# Recognition of an orchid replication factor A domain by a helical minibinder

An arginine projected from a loop at one edge of the binding site, beside a stretch of strands bearing both nonpolar and acidic side chains. The site belonged to a replication factor A C-terminal domain-containing protein from Orchidaceae, and an 80-residue minibinder met it mainly with its third and fourth helices.

Target sequence: MDSVNAGGSSGRRREKTWTPPFCTIVQVDTSSFSYIACSRCERPLRFDSIPNPPICPVCPNRSAASKRLYRLILSVAIADKVLPVICFDRAARVLVGCSADDLFSFCNSHPFAGEKMGEILEGEMCGMTLSEPKNGNAQHLRVVSVSPLRTGFRPVIQSLRLLYGVA

Starting binder: DIFRTMEKALEALEEGDEDRAMDYLREILEEAQERIESGPGSPRSARILYRVLKRFLEAFSEVPLEALIPLLRQIIALFR

Predicted starting complex, target first:
Amino acid sequence: MDSVNAGGSSGRRREKTWTPPFCTIVQVDTSSFSYIACSRCERPLRFDSIPNPPICPVCPNRSAASKRLYRLILSVAIADKVLPVICFDRAARVLVGCSADDLFSFCNSHPFAGEKMGEILEGEMCGMTLSEPKNGNAQHLRVVSVSPLRTGFRPVIQSLRLLYGVA
Amino acid sequence: DIFRTMEKALEALEEGDEDRAMDYLREILEEAQERIESGPGSPRSARILYRVLKRFLEAFSEVPLEALIPLLRQIIALFR
């Protein structure tokens, strides 16, 4: 009786999470998978701002470099429904196997690499922990964690390197 | 009928007969592959179904049986 109905209070900031037994990736949005952020505090930077490249307004040195972080949108099958989910950097790195900067550079050097990434991930079965947004206005559930179920899963960047003949 | 064959594969899995289930799934994949390769303009849903089933067949040695059954049920329900 000690933990009855306590599952929703496990230290999460009133954010609801759940772990369906499995999710199947049925589509990957390859048109935009990353955003520019401050290298130090990781706050998103508006790249339509002055100066260009943007400077982090919060960090004291103002000369902070920027980096790309993942914002990868997937359509996943959960039971008999398809739902949009979003992978931020930590979760997306599990699937991709490299930084967002590396993938961005790879896609710039290799036409159609984004489409190939989608094809590589389509059909993969994963365990996921999903988080609902606090206000209910969000378009996407957030992927807190992702774990491919197949022991032979290879991160996307490895498959891309093989397809394009890159070491 | 692809879905009828998938239901037979599910029944085989529920009975613990993995070999028979794999045989049904291979039959579906061969038929689906022929239709995709012989016909331009295959629907996107058919190509996604083919890829999902191919991944599922690969999973037999890599995913526990108790996960395979609900995964196959999901595939059947989603693409019917």
């Amino acid at each position: 009786m000690d933990s009855v109905n306590a599952g929703g209070s496990s230290g999460r900031r009133r954010e609801k999470t759940w772990t369906p037994p499995f999710c199947t990736i049925v589509q990957v949005d390859t048109s935009s998978f990353s955003y520019i952020a401050c290298s130090r505090c990781e706050r998103p930077l508006r790249f339509d701002s002055i100066p260009n490249p943007p400077i982090c307004p919060v960090c004291p040195n103002r000369s902070a470099a920027s980096k790309r972080l993942y914002r990868l949108i997937l359509s996943v099958a959960i039971a008999d429904k398809v739902l949009p989910v979003i992978c931020f950097d930590r979760a997306a790195r599990v699937l991709v196997g490299c930084s967002a900067d590396d993938l961005f550079s790879f896609c710039n050097s290799h036409p159609f690499a984004g489409e190939k990434m989608g094809e590589i991930l389509e059909g993969e079965m994963c365990g996921m922990t999903l988080s609902e947004p606090k206000n209910g206005n969000a378009q996407h559930l957030r992927v807190v964690s992702v774990s491919p179920l197949r022991t032979g899963f290879r991160p996307v960047i490895q498959s891309l390197r093989l397809l394009y003949g890159v070491a | 009928d692809i879905f009828r064959t998938m239901e037979k594969a599910l029944e085989a899995l529920e009975e613990g007969d993995e070999d028979r289930a794999m045989d049904y799934l291979r039959e579906i994949l061969e038929e689906a592959q022929e239709r995709i390769e012989s016909g331009p303009g295959s629907p996107r849903s058919a190509r996604i179904l083919y890829r999902v089933l191919k991944r599922f067949l690969e999973a037999f040695s890599e995913v526990p049986l108790e996960a395979l059954i609900p995964l196959l049920r999901q595939i059947i329900a989603l693409f019917r």

That arginine, target R150, began in salt bridges with binder E58 and E62. Binder R51 and R55 paired with target E122 and E124, while helix 4 lay against target F22, T24 and A77. All structures and binding changes described here were computed, not measured. Each mutant was made from, and compared with, the best design so far.

## L71->I

Predicted affinity rose with L71->I, and the mutation was kept. This helix 4 residue lay against target F22 and M125 both before and after, while binder I48 gained a contact with target V26. The β-branched side chain may have fitted the nonpolar patch better, although its unchanged partners left the reason uncertain.

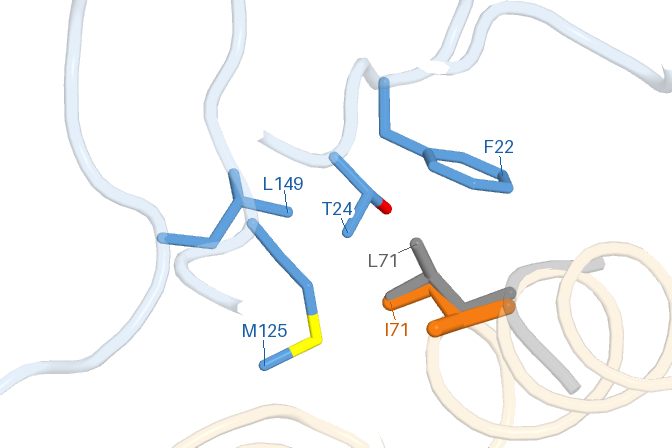
Binder L71->I, with the old side chain in gray, the new one in orange, and target F22, T24, M125 and L149 in blue. The close-ups each come from a single predicted structure, whose polar contacts are dashed; the text follows the consensus of the predictions, so the two can differ.

## I48->S + E58->D

The I48->S + E58->D mutant was predicted to bind about as well as the best design so far and was set aside. On helix 3, serine only grazed target V26, and the shorter aspartate lost the salt bridge to target R150. New contacts elsewhere, including binder A59 with target M125, may have offset these losses.

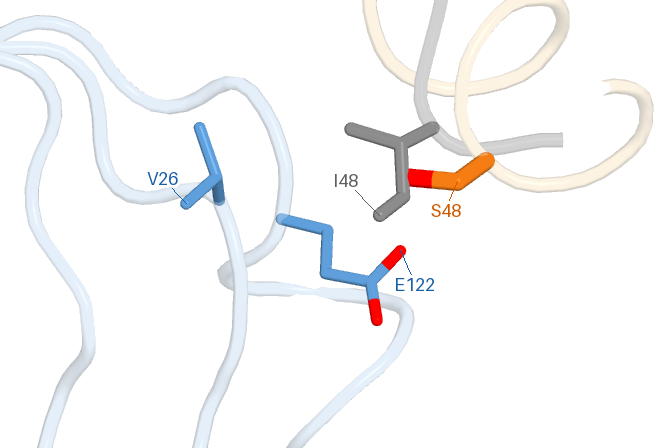
Binder I48->S beside target V26 and E122.

## R51->I + I71->F

With R51->I + I71->F, the modelled interface deteriorated sharply, and the pair was discarded. Binder R51 had formed salt bridges with target E119 and E122, and binder I71 had rested on target F22 and M125. The mutant could not be placed reliably on the target, so neither lost charge nor added bulk could be singled out.

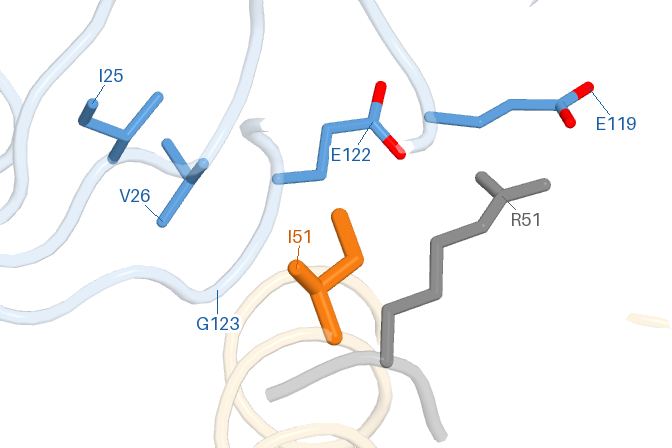
Binder R51->I with target V26, E119, E122 and G123.

## A59->I

A59->I was expected to give a stronger binder and was carried forward. Alanine on helix 3 had touched only target R150, whereas isoleucine also reached target M125, as did binder F56. The extra nonpolar packing apparently outweighed the loss of the salt bridge from binder E62 to target R150, perhaps helped by that glutamate's new hydrogen bond to target T151.

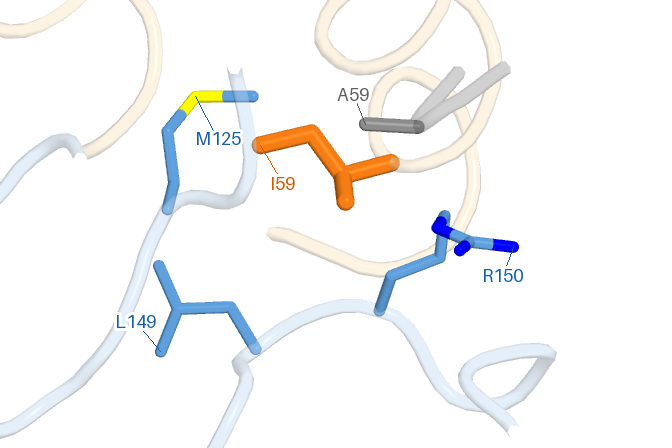
Binder A59->I near target M125, L149 and R150.

## R44->K + Q74->I

Predicted affinity fell steeply for R44->K + Q74->I, and neither mutation was retained. On helix 3, lysine hydrogen-bonded to target Q27 but lacked the arginine's links to the target's V26 backbone and E122. On helix 4, glutamine had hydrogen-bonded to target T24 and the backbone of target A77 and A79; isoleucine merely leaned on A79. Both mutations removed polar contacts, so this mutant alone could not apportion the loss.

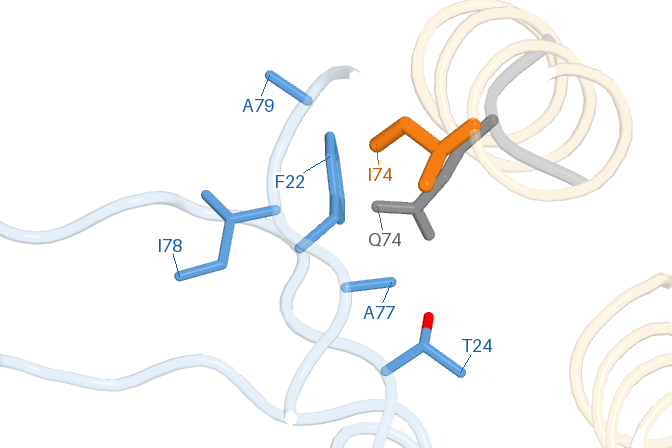
Binder Q74->I with target F22, T24, A77, I78 and A79.

## Q74->I

On its own, Q74->I was also predicted to bind far worse and was rejected. Isoleucine found contacts with target A77, D80, K81 and V82, but its side chain could make none of the glutamine's hydrogen bonds, and binder I71 lost touch with target F22. An amide can both donate and accept hydrogen bonds, which probably let glutamine anchor helix 4 against exposed target backbone.

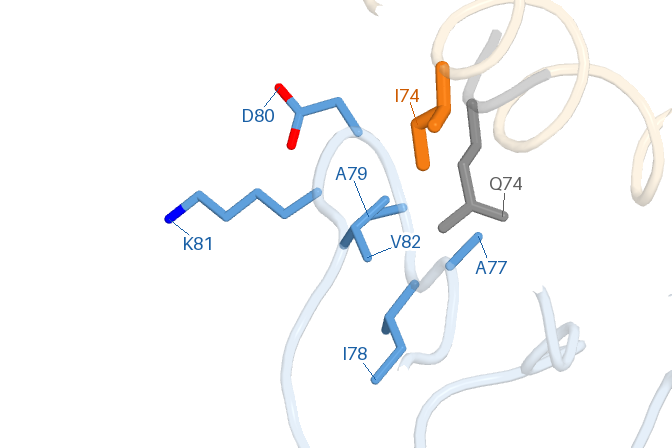
Binder Q74->I, with the old binder laid onto the new pose, beside target A77, A79, D80, K81 and V82.

## R44->N + I71->Y

The R44->N + I71->Y mutant was expected to be a weaker binder and was dropped. Asparagine kept none of the arginine's contacts with target V26, Q27 and E122. Tyrosine retained target F22 and M125 and reached L149 as well. Either the lost arginine or an ill-fitting ring could have been responsible.

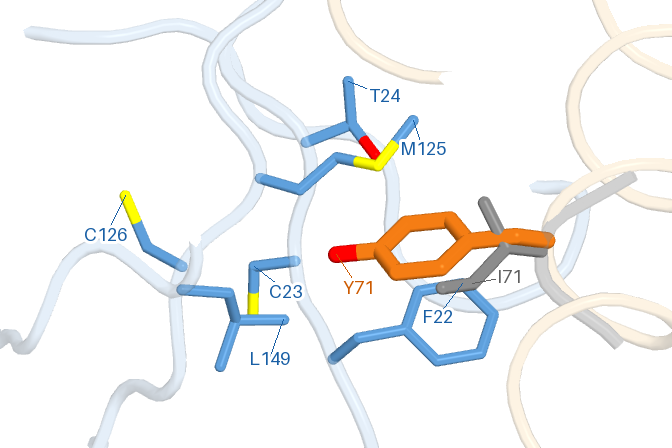
Binder I71->Y among target F22, T24, M125 and L149.

## A77->N

A77->N left predicted affinity essentially unchanged and was not adopted. Neither alanine nor asparagine at this position of binder helix 4 made a lasting contact with the target, consistent with the neutral result.

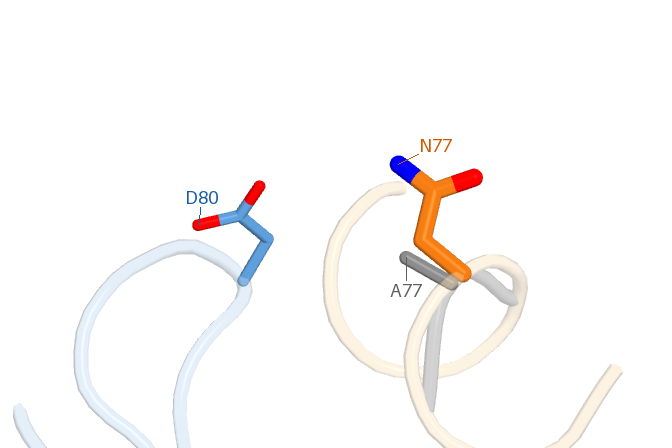
Binder A77->N near target D80.

## E62->T

The modelled interface deteriorated with E62->T, so glutamate stayed. From the end of helix 3, it had hydrogen-bonded to both the side chain and the backbone of target T151. Threonine still touched that residue but made neither bond, presumably because its hydroxyl could not reach far enough.

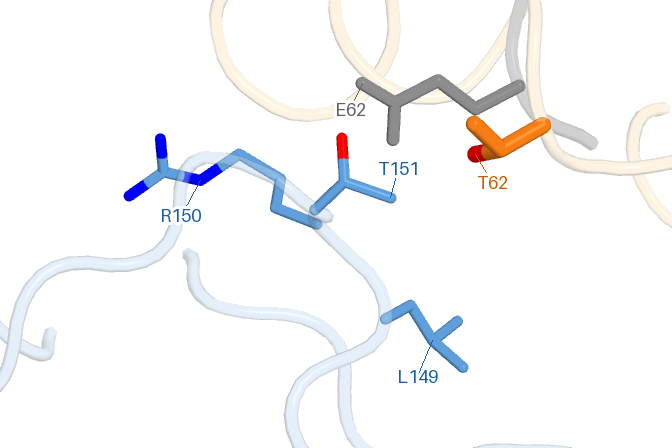
Binder E62->T beside target L149, R150 and T151.

## L78->M

L78->M was predicted to bind worse and was not kept. Both side chains lay against target A77 from helix 4, so the contacts did not explain the difference. Methionine is more flexible than leucine and may have been costlier to hold in place.

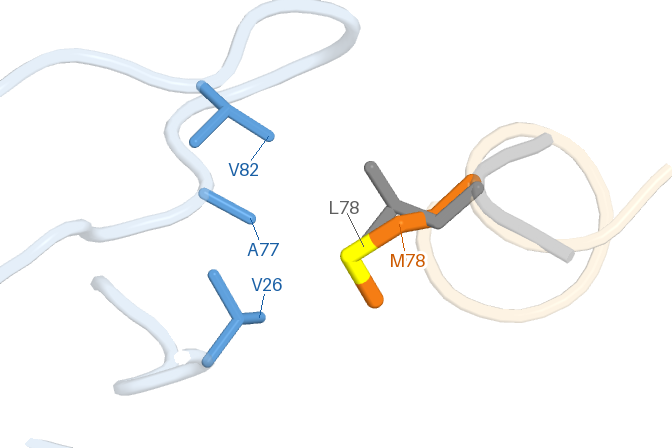
Binder L78->M with target V26, A77 and V82.

## I48->L + A77->I

The modelled interface improved with I48->L + A77->I, which became the best design so far. Binder L48 settled against target V26 and E122, which isoleucine had only brushed. Binder I77 reached target D80, where neither alanine nor asparagine had made steady contact. Each helix thus gained packing, and the benefit could have come from either mutation or both.

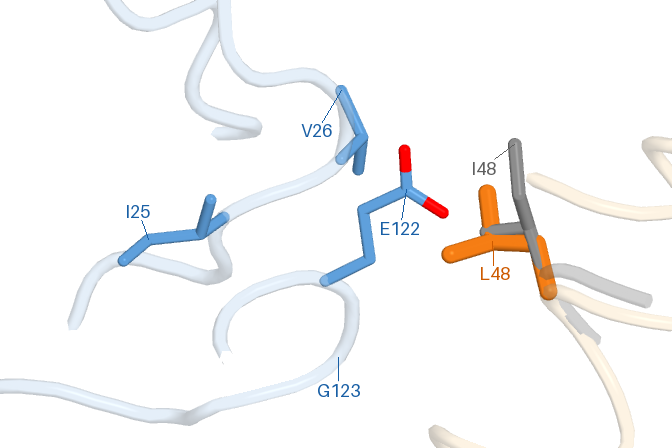
Binder I48->L beside target I25, V26, E122 and G123.

## P70->G

Predicted affinity held about level with P70->G, and proline was retained. Both residues only skimmed target F22 from helix 4, suggesting a peripheral position. Binder L48 lost its contact with target E122, and binder R51 its hydrogen bond to the backbone of target E119, without evident cost.

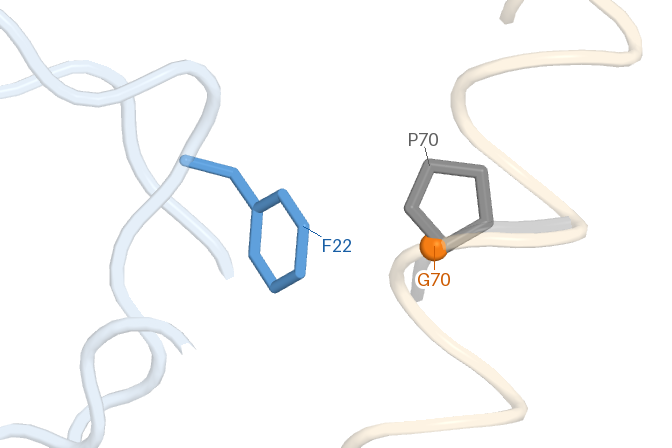
Binder P70->G near target F22.

## R51->G

The R51->G mutant was expected to be neither a stronger nor a weaker binder, and arginine remained. Glycine gave up the salt bridges to target E119 and E122, while binder R55 gained a hydrogen bond to the backbone of target E122. That bond may have compensated, or the bridges may have been worth little, as is common where water competes for charges. By inference, losing them was unlikely to be the whole explanation for R51->I + I71->F.

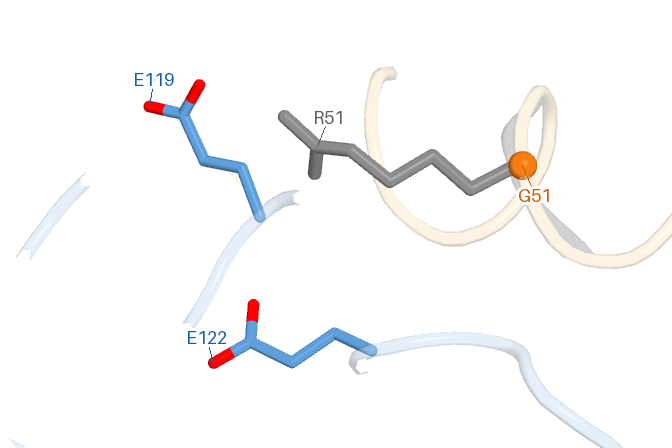
Binder R51->G with target E119 and E122.

## V52->I + V63->Y

V52->I + V63->Y was predicted to bind better, and both mutations were kept. On helix 3, isoleucine preserved valine's contact with target G123 and extended to target T24. In the following loop, valine had by then no stable partner, whereas tyrosine lay against target L149 and hydrogen-bonded to its backbone. Longer reach plausibly helped, but the two contributions were not separated.

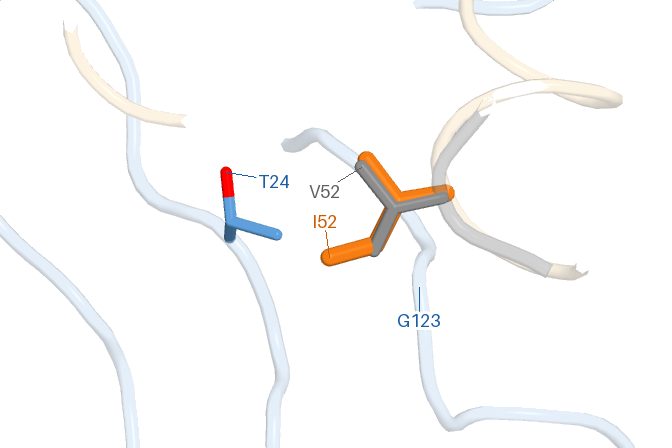
Binder V52->I beside target T24 and G123.

## R55->D

R55->D caused a large fall in predicted affinity and was rejected. From helix 3, arginine had formed a salt bridge with target E124, hydrogen-bonded to the backbone of target I120 and lain against target G123 and R150. Aspartate kept only a glancing contact with R150, and the binder shifted on the target. Although the mutation removed a close approach of two positive charges, a short acid probably could neither replace those contacts nor sit comfortably near the target's glutamates.

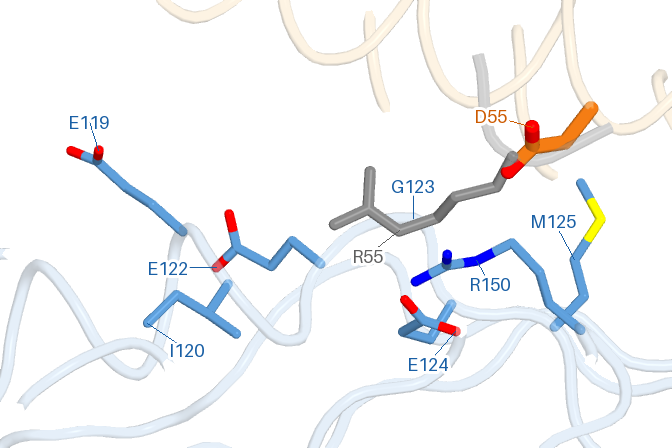
Binder R55->D with target I120, E122, G123, E124 and R150.

## The resulting design

The best design overall carried I48->L + V52->I + A59->I + V63->Y + L71->I + A77->I. It was predicted to bind far better than the starting binder, and its interface was modelled with confidence.

Final binder: DIFRTMEKALEALEEGDEDRAMDYLREILEEAQERIESGPGSPRSARLLYRILKRFLEIFSEYPLEALIPILRQIIILFR

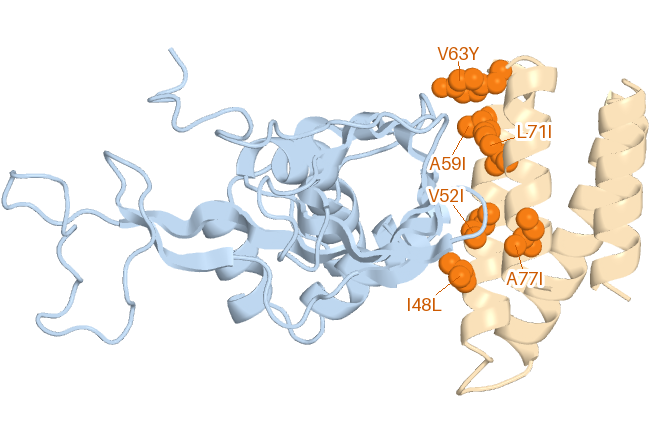
The whole final complex, with the target in pale blue, the binder in pale orange, and the side chains that differ from the start as orange spheres.

## What the target wanted from a binder

The predictions favored polar side chains long enough to hydrogen-bond to target backbone. Binder R55 served the acidic stretch around target I120 and E124, binder Q74 linked target T24, A77 and A79, and binder E62 held target T151. Reversing the charge at binder position 55 or making position 74 nonpolar was especially costly, and shortening position 62 to threonine was also unfavorable.

Around these anchors, the predictions favored branched aliphatic residues: isoleucine at binder positions 59 and 71, over the patch around target M125, and leucine rather than methionine at position 78. Binder L48 with I77, and I52 with Y63, were favored as pairs.

Aromatic rings at binder position 71 and replacements of binder R44 appeared only in double mutants predicted to bind worse, so both warranted caution without being individually implicated. Binder positions 51 and 70 tolerated glycine, and the salt bridge from binder E58 seemed dispensable in the one pair that tested it. Overall, the modelled interface appeared to depend more on a few well-placed polar anchors and close nonpolar fit than on accumulating salt bridges.